Client: Which surface of the target does this antibody Fv cover? The target is a TF-B3 domain-containing protein from Erythranthe guttata.

Target sequence: MQRAAELLARLEQEYNLPSFVKCMLPSNVSQGFWLHLPKKFCTVNLPNEDTPVVLVDELGREHTTSYLLGRNGLSAGWRAFSMKHKLLKGDLLIFLLTEPCKFKVIHFF

Starting design: VH: QVQLQESGPGLVKPSETLSLTCTVSGGKVPSLLFLWTWIRQSPGKGLEWIGHIIYGKEVYYNPSLKSRLTISIDTSKTQFSLKLSSVTAADTAIYYCVRLDSFSSNEIWGQGTMVTVSS VL: DIQMTQSPSSLSASVGDRVTITCQASQDVDDYINWYQQKPGKAPKLLIYDTGTKMTGVPSRFSGSGSGTDFTFTISSLQPEDIATYFCQHMTRRSQAFGGGTKVEIK

The two are predicted to dock like this:
């Protein structure tokens, strides 16, 4: 927990990019595979429409997902990302918006 | 253009500590998002992962070397270091530093530096 | 510990031949396999990552496939500039492991 917050603070200082931390819930990684994003973040930083969003993993691999405006979340593609990275309940993810509709995703255990 | 250069003594006596430094030139991208790896290559073992650092702080070591191995990074000097204690002839190899930019999948290797362990 | 068993250790083929190199993992590696080319006197160069995704600029004759524990690297039509040693690598956030390499020569 503390290490994720420290890294986020350093990344925000060095890159000045929009970011947030998300703790994995059962609904994100085992039940339904839906990832709700912070509404304030989405309103400021994502398009005001349904759109593809790319997640870039720790090894630089790209994963396309679907952002749904009406629910402020990732749906299609998120299940595949979660399963490939073996995400578990309680895992922490930092989402760093590096380009329009593209997030660098950093996984903490 | 980013370039990596390994440096250190080419000859190390048995039982002593091997120290190498990898320096980065030509780039201004912060190292926190990079994966920094040491890899060595010898005729007897081929390519061998030594260890790596991710996010500037999380260090993972090859279990076979872990007890003798320290890897560190100084992001202020853009300097990635390796120390391997109690060396033997089995540690004779070409040592490479590698940087992976995980965002762009750009992987850059140094040219390698030969280290010989001999009395 | 994941061990990568690569075969063959060397091969000779004619220009235009199809070349296949295999890697077998000691346990399921979930498609985290990379393939490298190393020419004499040079550092290895990443050609393929995540089993089958080619790096920018890699010729179409190179390909990778596989799943679970069994992975293959193929050169569909060997060219003179493909003389090199090829390595597989398992790479995750926590560890990396290399195959023993395959030296490819032209007859």
């Amino acid at each position: 927990m503390q290490r994720a917050a420290e890294l986020l603070a350093r990344l925000e200082q060095e890159y000045n990019l929009p970011s947030f931390v998300k703790c994995m819930l059962p609904s994100n990684v085992s039940q339904g595979f839906w990832l709700h994003l912070p509404k304030k973040f989405c309103t400021v930083n994502l398009p005001n429409e349904d759109t593809p969003v790319v997640l870039v993993d720790e090894l630089g691999r790209e994963h396309t997902t679907s952002y749904l405006l009406g629910r402020n979340g990732l749906s299609a593609g998120w299940r595949a990302f979660s399963m490939k990275h073996k995400l578990l309940k309680g895992d922490l993810l930092i989402f760093l918006l590096t380009e329009p509709c593209k997030f660098k995703v950093i996984h903490f255990f | 253009q980013v370039q990596l250069q390994e440096s250190g003594p080419g000859l190390v006596k048995p039982s002593e500590t091997l120290s190498l430094t990898c320096t980065v030139s030509g780039g201004k991208v912060p190292s926190l998002l990079f994966l920094w790896t040491w890899i060595r290559q010898s005729p007897g073992k081929g390519l061998e992962w030594i260890g790596h650092i991710i996010y500037g702080k999380e260090v993972y070591y090859n279990p076979s070397l872990k007890s003798r191995l320290t890897i560190s990074i100084d992001t202020s000097k853009t300097q990635f270091s390796l120390k391997l204690s109690s060396v033997t002839a089995a540690d004779t190899a070409i040592y490479y530093c590698v940087r992976l930019d995980s965002f762009s999948s750009n992987e850059i290797w140094g040219q390698g530096t030969m280290v010989t362990v001999s009395s | 510990d994941i061990q990568m068993t690569q075969s063959p250790s060397s091969l000779s083929a004619s220009v235009g031949d199809r070349v296949t190199i295999t890697c077998q993992a000691s346990q399921d590696v979930d498609d985290y396999i990379n393939w490298y080319q190393q020419k004499p006197g040079k550092a290895p160069k990443l050609l393929i990552y995540d089993t089958g995704t080619k790096m920018t600029g890699v010729p179409s004759r190179f390909s990778g496939s596989g799943s679970g524990t069994d992975f293959t690297f193929t050169i569909s039509s060997l060219q003179p500039e493909d003389i090199a040693t090829y390595f597989c690598q398992h790479m995750t956030r926590r560890s990396q492991a290399f195959g023993g390499g395959t030296k490819v020569e032209i007859k």

Consultant: It covers a helix bearing R10, L11, E14 and Y15, a turn from E58 to R61, a strand around K104 and I106, and another helix at K84. Binder residues always carry VH or VL here, and the rest belong to the target. Numbering is sequential along each chain. All structures and binding outcomes are computer predictions, with nothing measured.

Client: Would VH P30→N + VH S105→N be a gain or a loss for binding?

Consultant: A predicted loss against the starting design. There, VH P30 in CDR-H1 only grazes E14, while VH S105 in CDR-H3 hydrogen-bonds to the G60 backbone. The mutant has no reliable pose, so neither asparagine can be singled out.

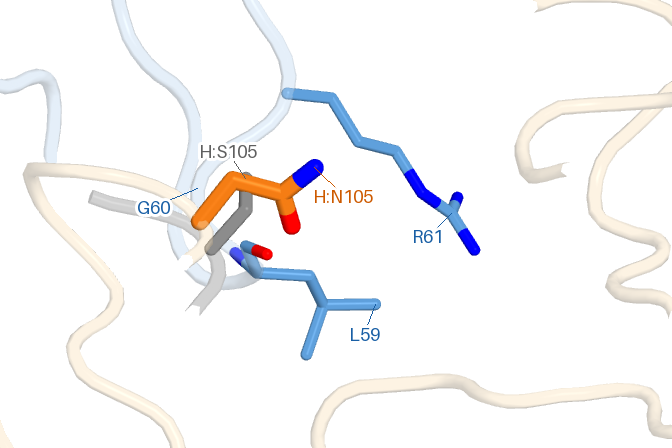
VH S105→N beside target L59, G60 and R61, with the old side chain gray, the new one orange and the target's residues blue. Each close-up shows one of several predicted models, with close polar atoms joined by dashes; the text goes by what most predictions agree on, which may be fewer bonds.

Client: How does VH S102→N + VH F103→Y + VL Y32→R alter the interaction?

Consultant: The modelled interaction is diminished. VH S102 hydrogen-bonds to K104 and the E58 backbone, VH F103 rests on T98, and VL Y32 lies against R61 and K84. The new contacts are uncertain, but arginine beside two positive residues may be repelled.

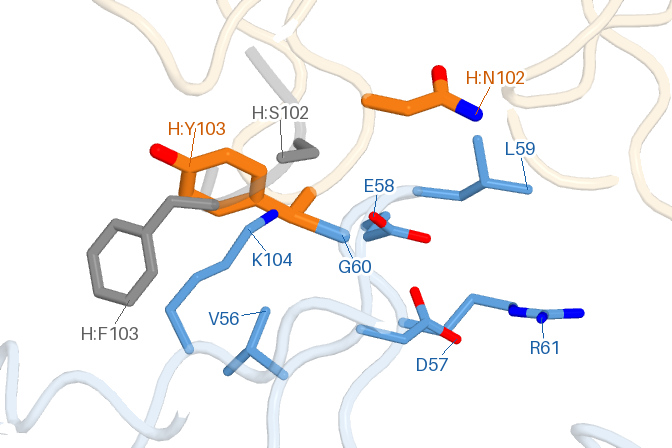
VH S102→N + VH F103→Y near target V56 through R61 and K104.

Client: Does VH P30→T leave affinity intact?

Consultant: No, predicted affinity drops, and the mutant cannot be placed confidently. Proline's faint contact with E14 doesn't explain that. Its ring restricts the backbone, so it may help hold CDR-H1 in shape.

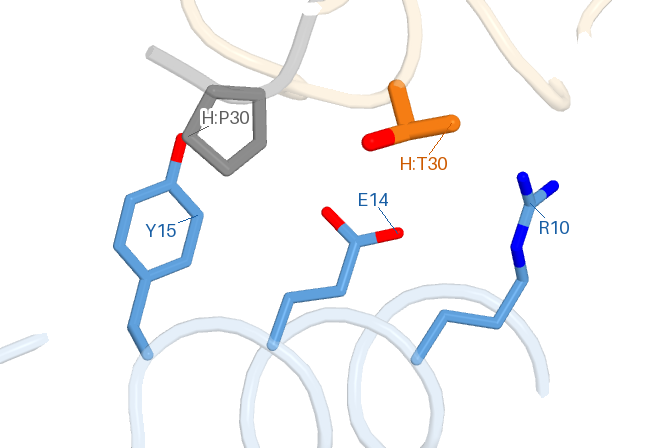
VH P30→T laid onto the earlier design's pose, near target R10, E14 and Y15.

Client: Is VH L33→I a gain or a loss?

Consultant: A computed loss. This CDR-H1 leucine nestles against L11, Y15 and I106. Isoleucine is similarly hydrophobic but branches closer to the backbone. No dependable pose shows its contacts, though the result suggests that shape matters in this patch.

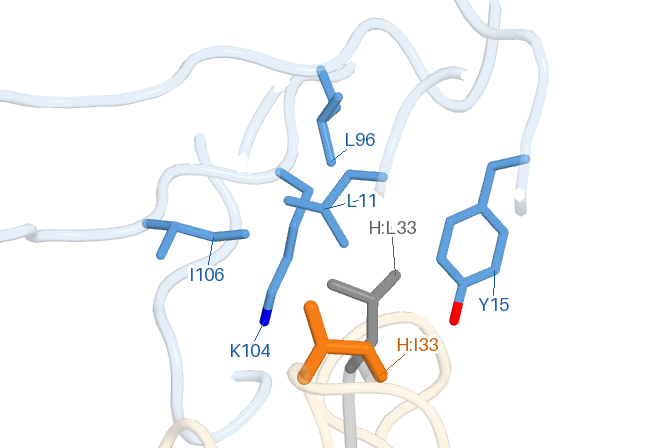
VH L33→I among target L11, Y15, L96, K104 and I106.

Client: What does VH E58→R + VH L100→S + VL Y32→R do to the interaction?

Consultant: It is predicted to weaken, with no clear pose. VH E58 has no steady partner in the running best, but VH L100 packs against L59, and serine would offer less hydrophobic surface. VL R32 again brings positive charge to a position facing R61 and K84.

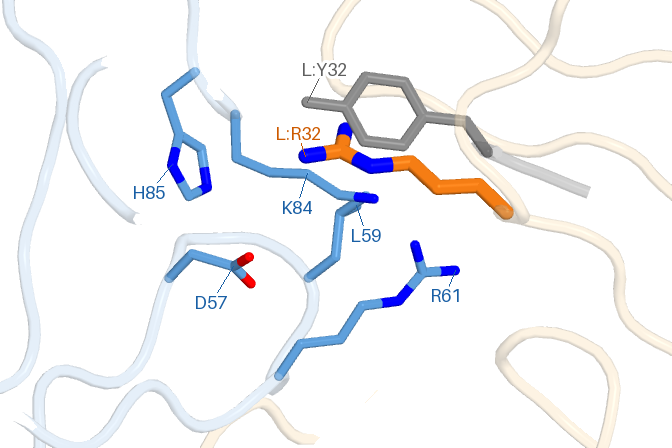
VL Y32→R near target R61, K84 and H85.

Client: Does affinity survive VH P30→F + VH I54→S?

Consultant: No, it is expected to fall. VH P30 only brushes E14, as VH I54 in CDR-H2 does target E58, and the mutant's placement is unresolved. Such light contacts explain little, although losing the proline may again disturb its loop.

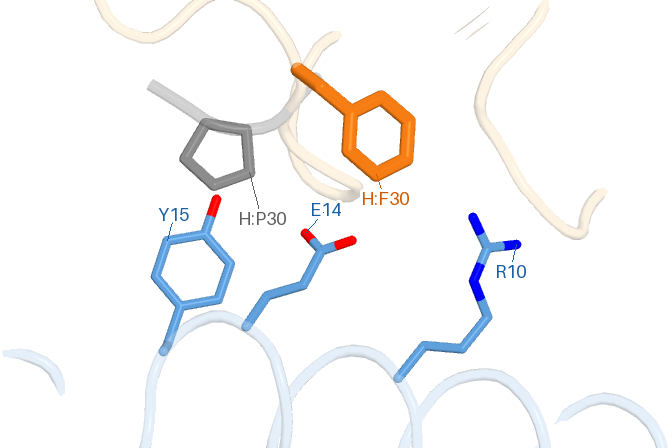
VH P30→F overlaid on the earlier design's pose, with target R10, E14 and Y15.

Client: Would VH G56→E help or hurt binding?

Consultant: It helps in the prediction, and this mutant becomes the running best. The CDR-H2 glycine has no steady contact, whereas glutamate forms a salt bridge with R10 on the helix. As the only change, it earns the credit, probably by giving that arginine an opposite charge within reach.

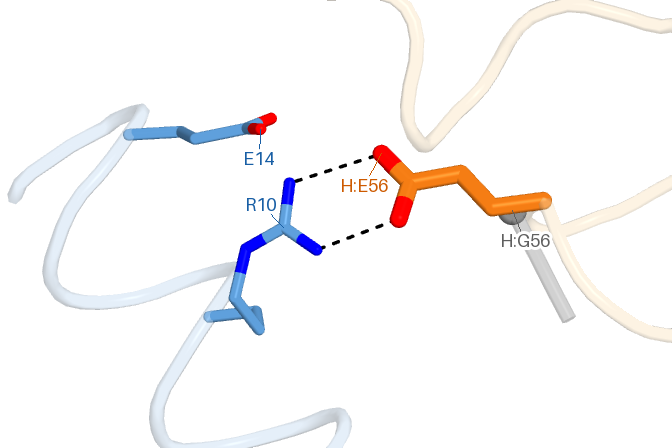
VH G56→E beside target R10 and E14.

Client: How does adding VH I54→R + VH F103→L + VL R93→K affect the interaction?

Consultant: The predicted interaction is greatly diminished. VH I54 lies against target E58 and VH F103 against T98. VL R93 in CDR-L3, though near the like-charged R3, salt-bridges target E58 and hydrogen-bonds to the H107 backbone. Lysine may not manage both, but without a trustworthy pose the cause stays open.

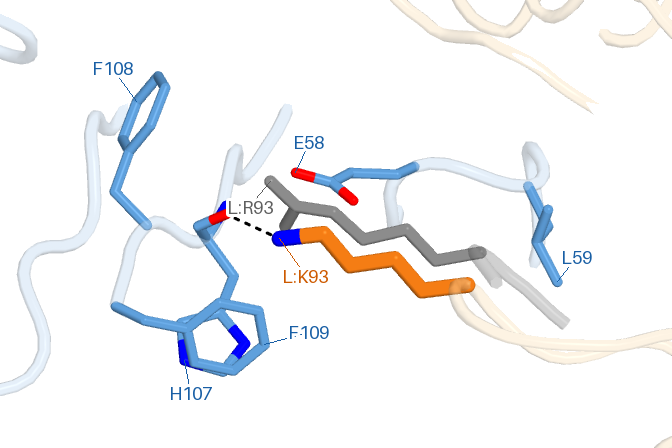
VL R93→K near target E58, H107, F108 and F109.

Client: Is affinity preserved with VH E56→H + VH S102→G?

Consultant: No, computed affinity drops sharply, and no convincing pose emerges. Histidine lacks the negative charge that pairs with R10. VH S102 touches L59 and hydrogen-bonds to K104 and the E58 backbone; glycine removes its hydroxyl and may loosen CDR-H3.

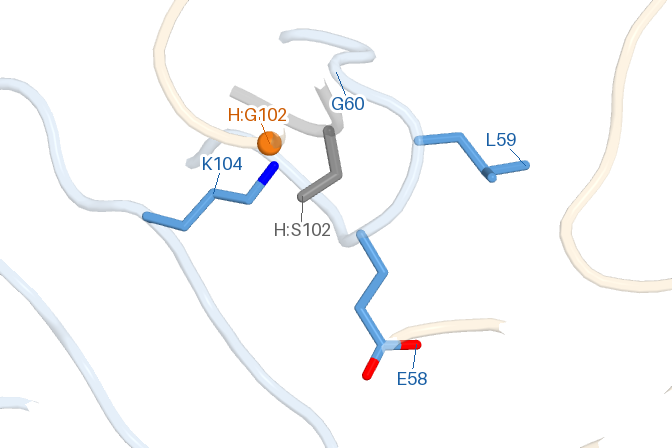
VH S102→G beside target E58, L59, G60 and K104.

Client: Gain or loss for VH P30→H + VH E56→R + VH E58→V?

Consultant: A modelled loss. In the running best, VH E56 pairs with R10 and VH E58 with R3. This mutant reverses one charge, removes the other and replaces the proline near E14. Any of these could matter, and its own contacts are unresolved.

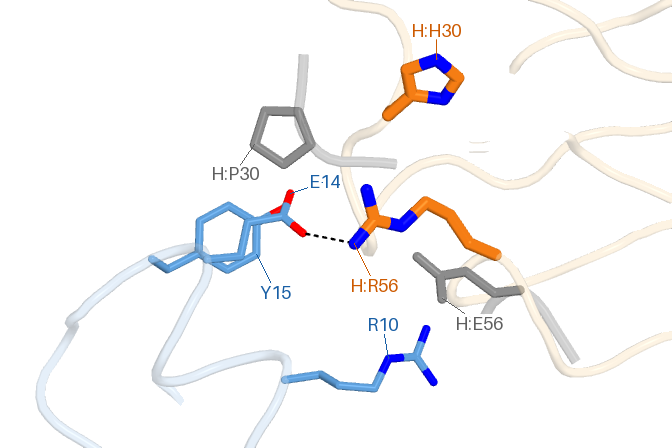
VH P30→H + VH E56→R near target R10, E14 and Y15.

Client: How does the interaction respond to VH L33→D + VL D31→R + VL N34→F?

Consultant: It weakens in the prediction, leaving no reliable pose. Neither CDR-L1 residue has a steady target contact beforehand, while VH L33 sits against L11, Y15, K104 and I106. Burying aspartate in that largely hydrophobic patch is a plausible cost.

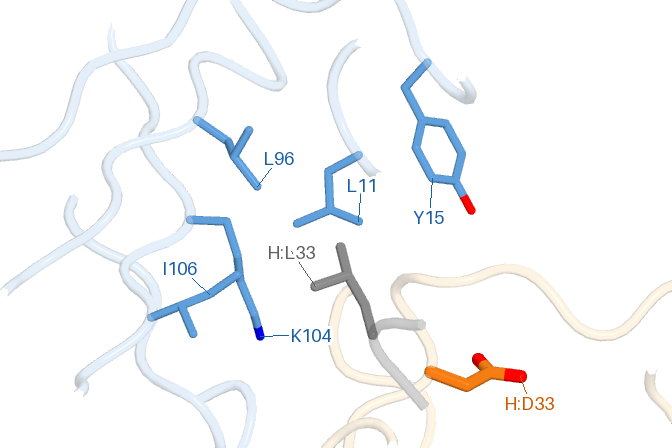
VH L33→D among target L11, Y15, L96, K104 and I106.

Client: Does VH S105→Y + VL Y32→F leave affinity where it is?

Consultant: No, predicted affinity actually increases, and both changes join the running best. VH Y105 trades serine's hydrogen bond to the G60 backbone for packing along L59, G60 and R61. VL F32 keeps R61 and K84 and adds H85. Elsewhere, VH Y55 gains contact with L7 and a hydrogen bond to target E58. Broader aromatic packing may be the benefit, though neither change is tested alone.

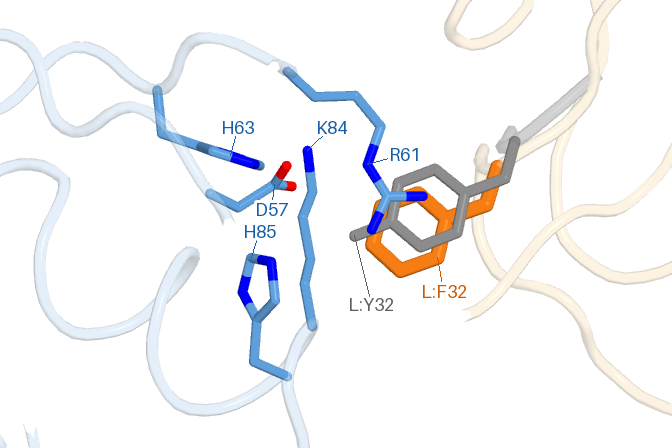
VL Y32→F near target R61, K84 and H85.

Client: Would binding gain or lose from VH S31→G + VH S102→A + VL R94→N?

Consultant: It is expected to lose. VH S31 hydrogen-bonds to Y15, which glycine merely skims. VH S102 bonds to target E58, G60 and K104, where alanine makes only glancing contact. VL R94 leans on F109, while asparagine finds no steady partner. Each position gives something up, so the cost may be shared.

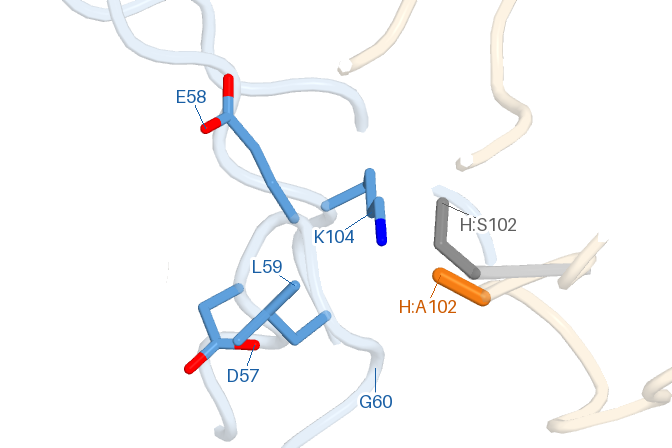
VH S102→A beside target D57 through G60 and K104.

Client: What is the effect of VH L32→I + VH F103→L + VL T51→A on the interaction?

Consultant: The computed interaction is enhanced, and all three are carried forward. VH I32 keeps L7, R10 and a backbone hydrogen bond to E14, but lets go of L11. VH L103 settles against Y15 and K104 instead of T98. VL position 51 has no steady contact either way. VL D50 gains a salt bridge with R61, while VL R94 leaves F109. No single cause stands out. VH F103→L also appears in an earlier, much poorer mutant, so a combined result is no verdict on each part.

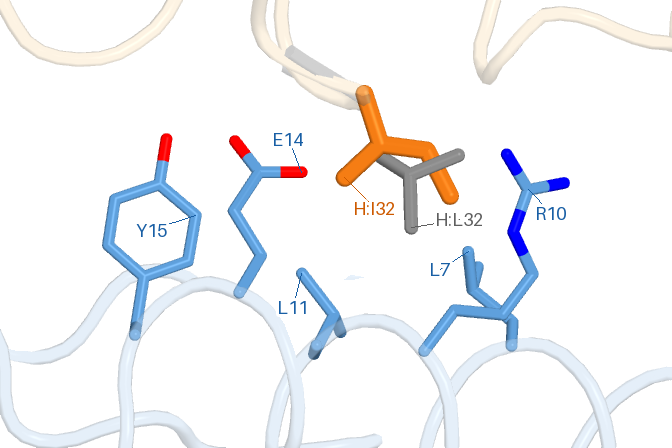
VH L32→I against target L7, R10, L11, E14 and Y15.

Client: Does affinity hold with VH Y55→S + VH E58→K + VH L103→E?

Consultant: No, predicted affinity falls steeply. VH S55 keeps a hydrogen bond to target E58 but loses the ring's packing there and on L7 and I106. VH E103 leaves Y15 and K104 for T98, close to the negative E99. VH K58 bonds to the backbone of H107 and F108, where glutamate only grazes F108. Lost packing and repulsion probably outweigh that, and CDR-H1 also loses its hydrogen bonds to E14.

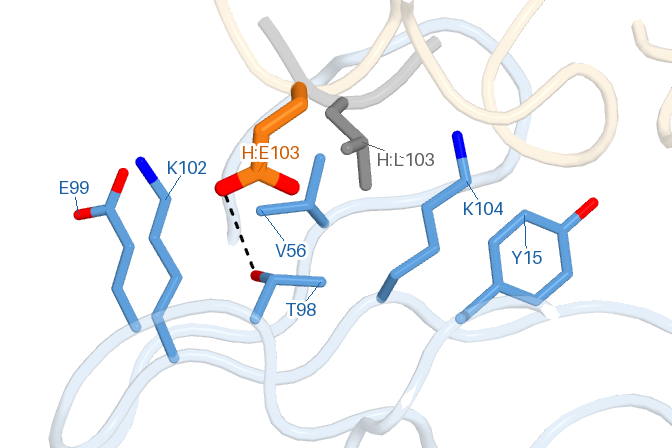
VH L103→E near target Y15, T98, E99 and K104.

Client: Is VH S31→I + VH I32→R + VH E56→W a gain or a loss?

Consultant: A large predicted loss. VH I31 touches Y15 but lacks serine's hydrogen bonds to E14 and Y15. VH R32 salt-bridges E14 while giving up the packing against L7 and R10. VH W56 covers those two, without glutamate's salt bridge. The helix seems to prefer the earlier arrangement of polar and hydrophobic partners.

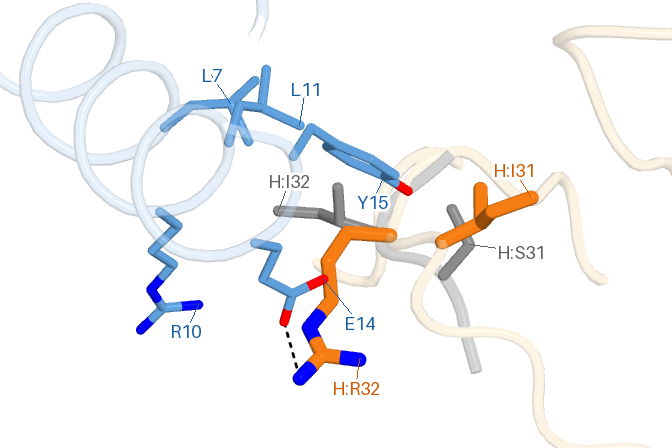
VH S31→I + VH I32→R along target L7, R10, L11, E14 and Y15.

Client: How does VH K57→L + VH S102→T + VL D31→T alter the interaction?

Consultant: The modelled interaction is enhanced, making this the running best. VH L57 removes a positive charge near R10 and packs against F108. VH T102 retains a hydroxyl and serine's contacts with L59, G60 and K104. VL T31 hydrogen-bonds to K84 in place of a salt bridge. VH Y55 gains contact with K104, while VL D50 loses its salt bridge to R61. Relieving repulsion is a plausible benefit, but it isn't isolated.

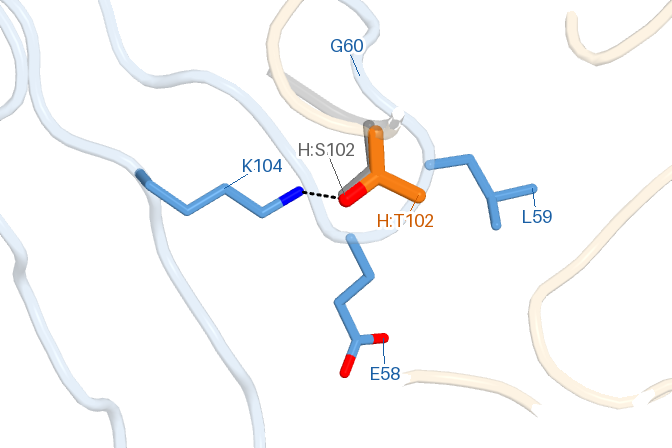
VH S102→T beside target E58, L59, G60 and K104.

Client: Which design is best overall?

Consultant: That one, which is predicted to bind far better than the start. It carries VH L32→I + VH G56→E + VH K57→L + VH S102→T + VH F103→L + VH S105→Y + VL D31→T + VL Y32→F + VL T51→A.

Its sequence: VH: QVQLQESGPGLVKPSETLSLTCTVSGGKVPSILFLWTWIRQSPGKGLEWIGHIIYELEVYYNPSLKSRLTISIDTSKTQFSLKLSSVTAADTAIYYCVRLDTLSYNEIWGQGTMVTVSS VL: DIQMTQSPSSLSASVGDRVTITCQASQDVDTFINWYQQKPGKAPKLLIYDAGTKMTGVPSRFSGSGSGTDFTFTISSLQPEDIATYFCQHMTRRSQAFGGGTKVEIK

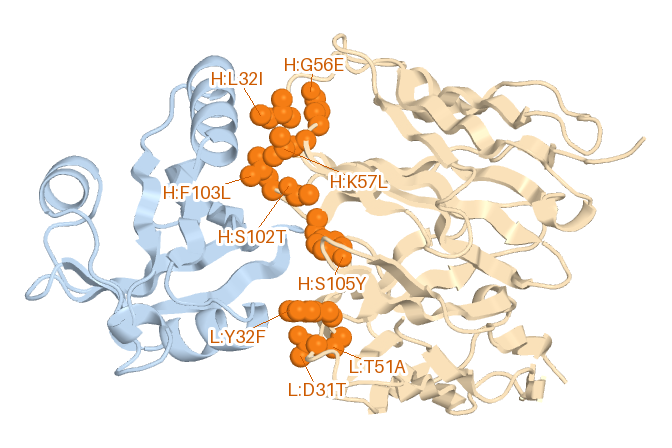
The whole final complex, with the target pale blue, the binder pale orange and side chains that differ from the start as orange spheres.

Client: So what does this target want from a binder?

Consultant: Along the first helix, the predictions favor glutamate at VH 56 facing R10, leucine at VH 33 against L11 and Y15, and proline at VH 30. Single changes support those choices, while the rest comes from combinations and contacts.

They also favor serine at VH 31 for Y15, and hydrophobic side chains at VH 32 for the helix, VH 57 for F108 and VH 100 for L59. Around the turn and K104, they favor a small hydroxyl side chain at VH 102, aromatic rings at VH 55, VH 105 and VL 32, and arginine at VL 93 for target E58.

They argue against positive charge facing R10 or the R61 and K84 pair, acidic residues at VH 33 or VH 103, and trimming away the VH 55 ring or the VH 102 hydroxyl.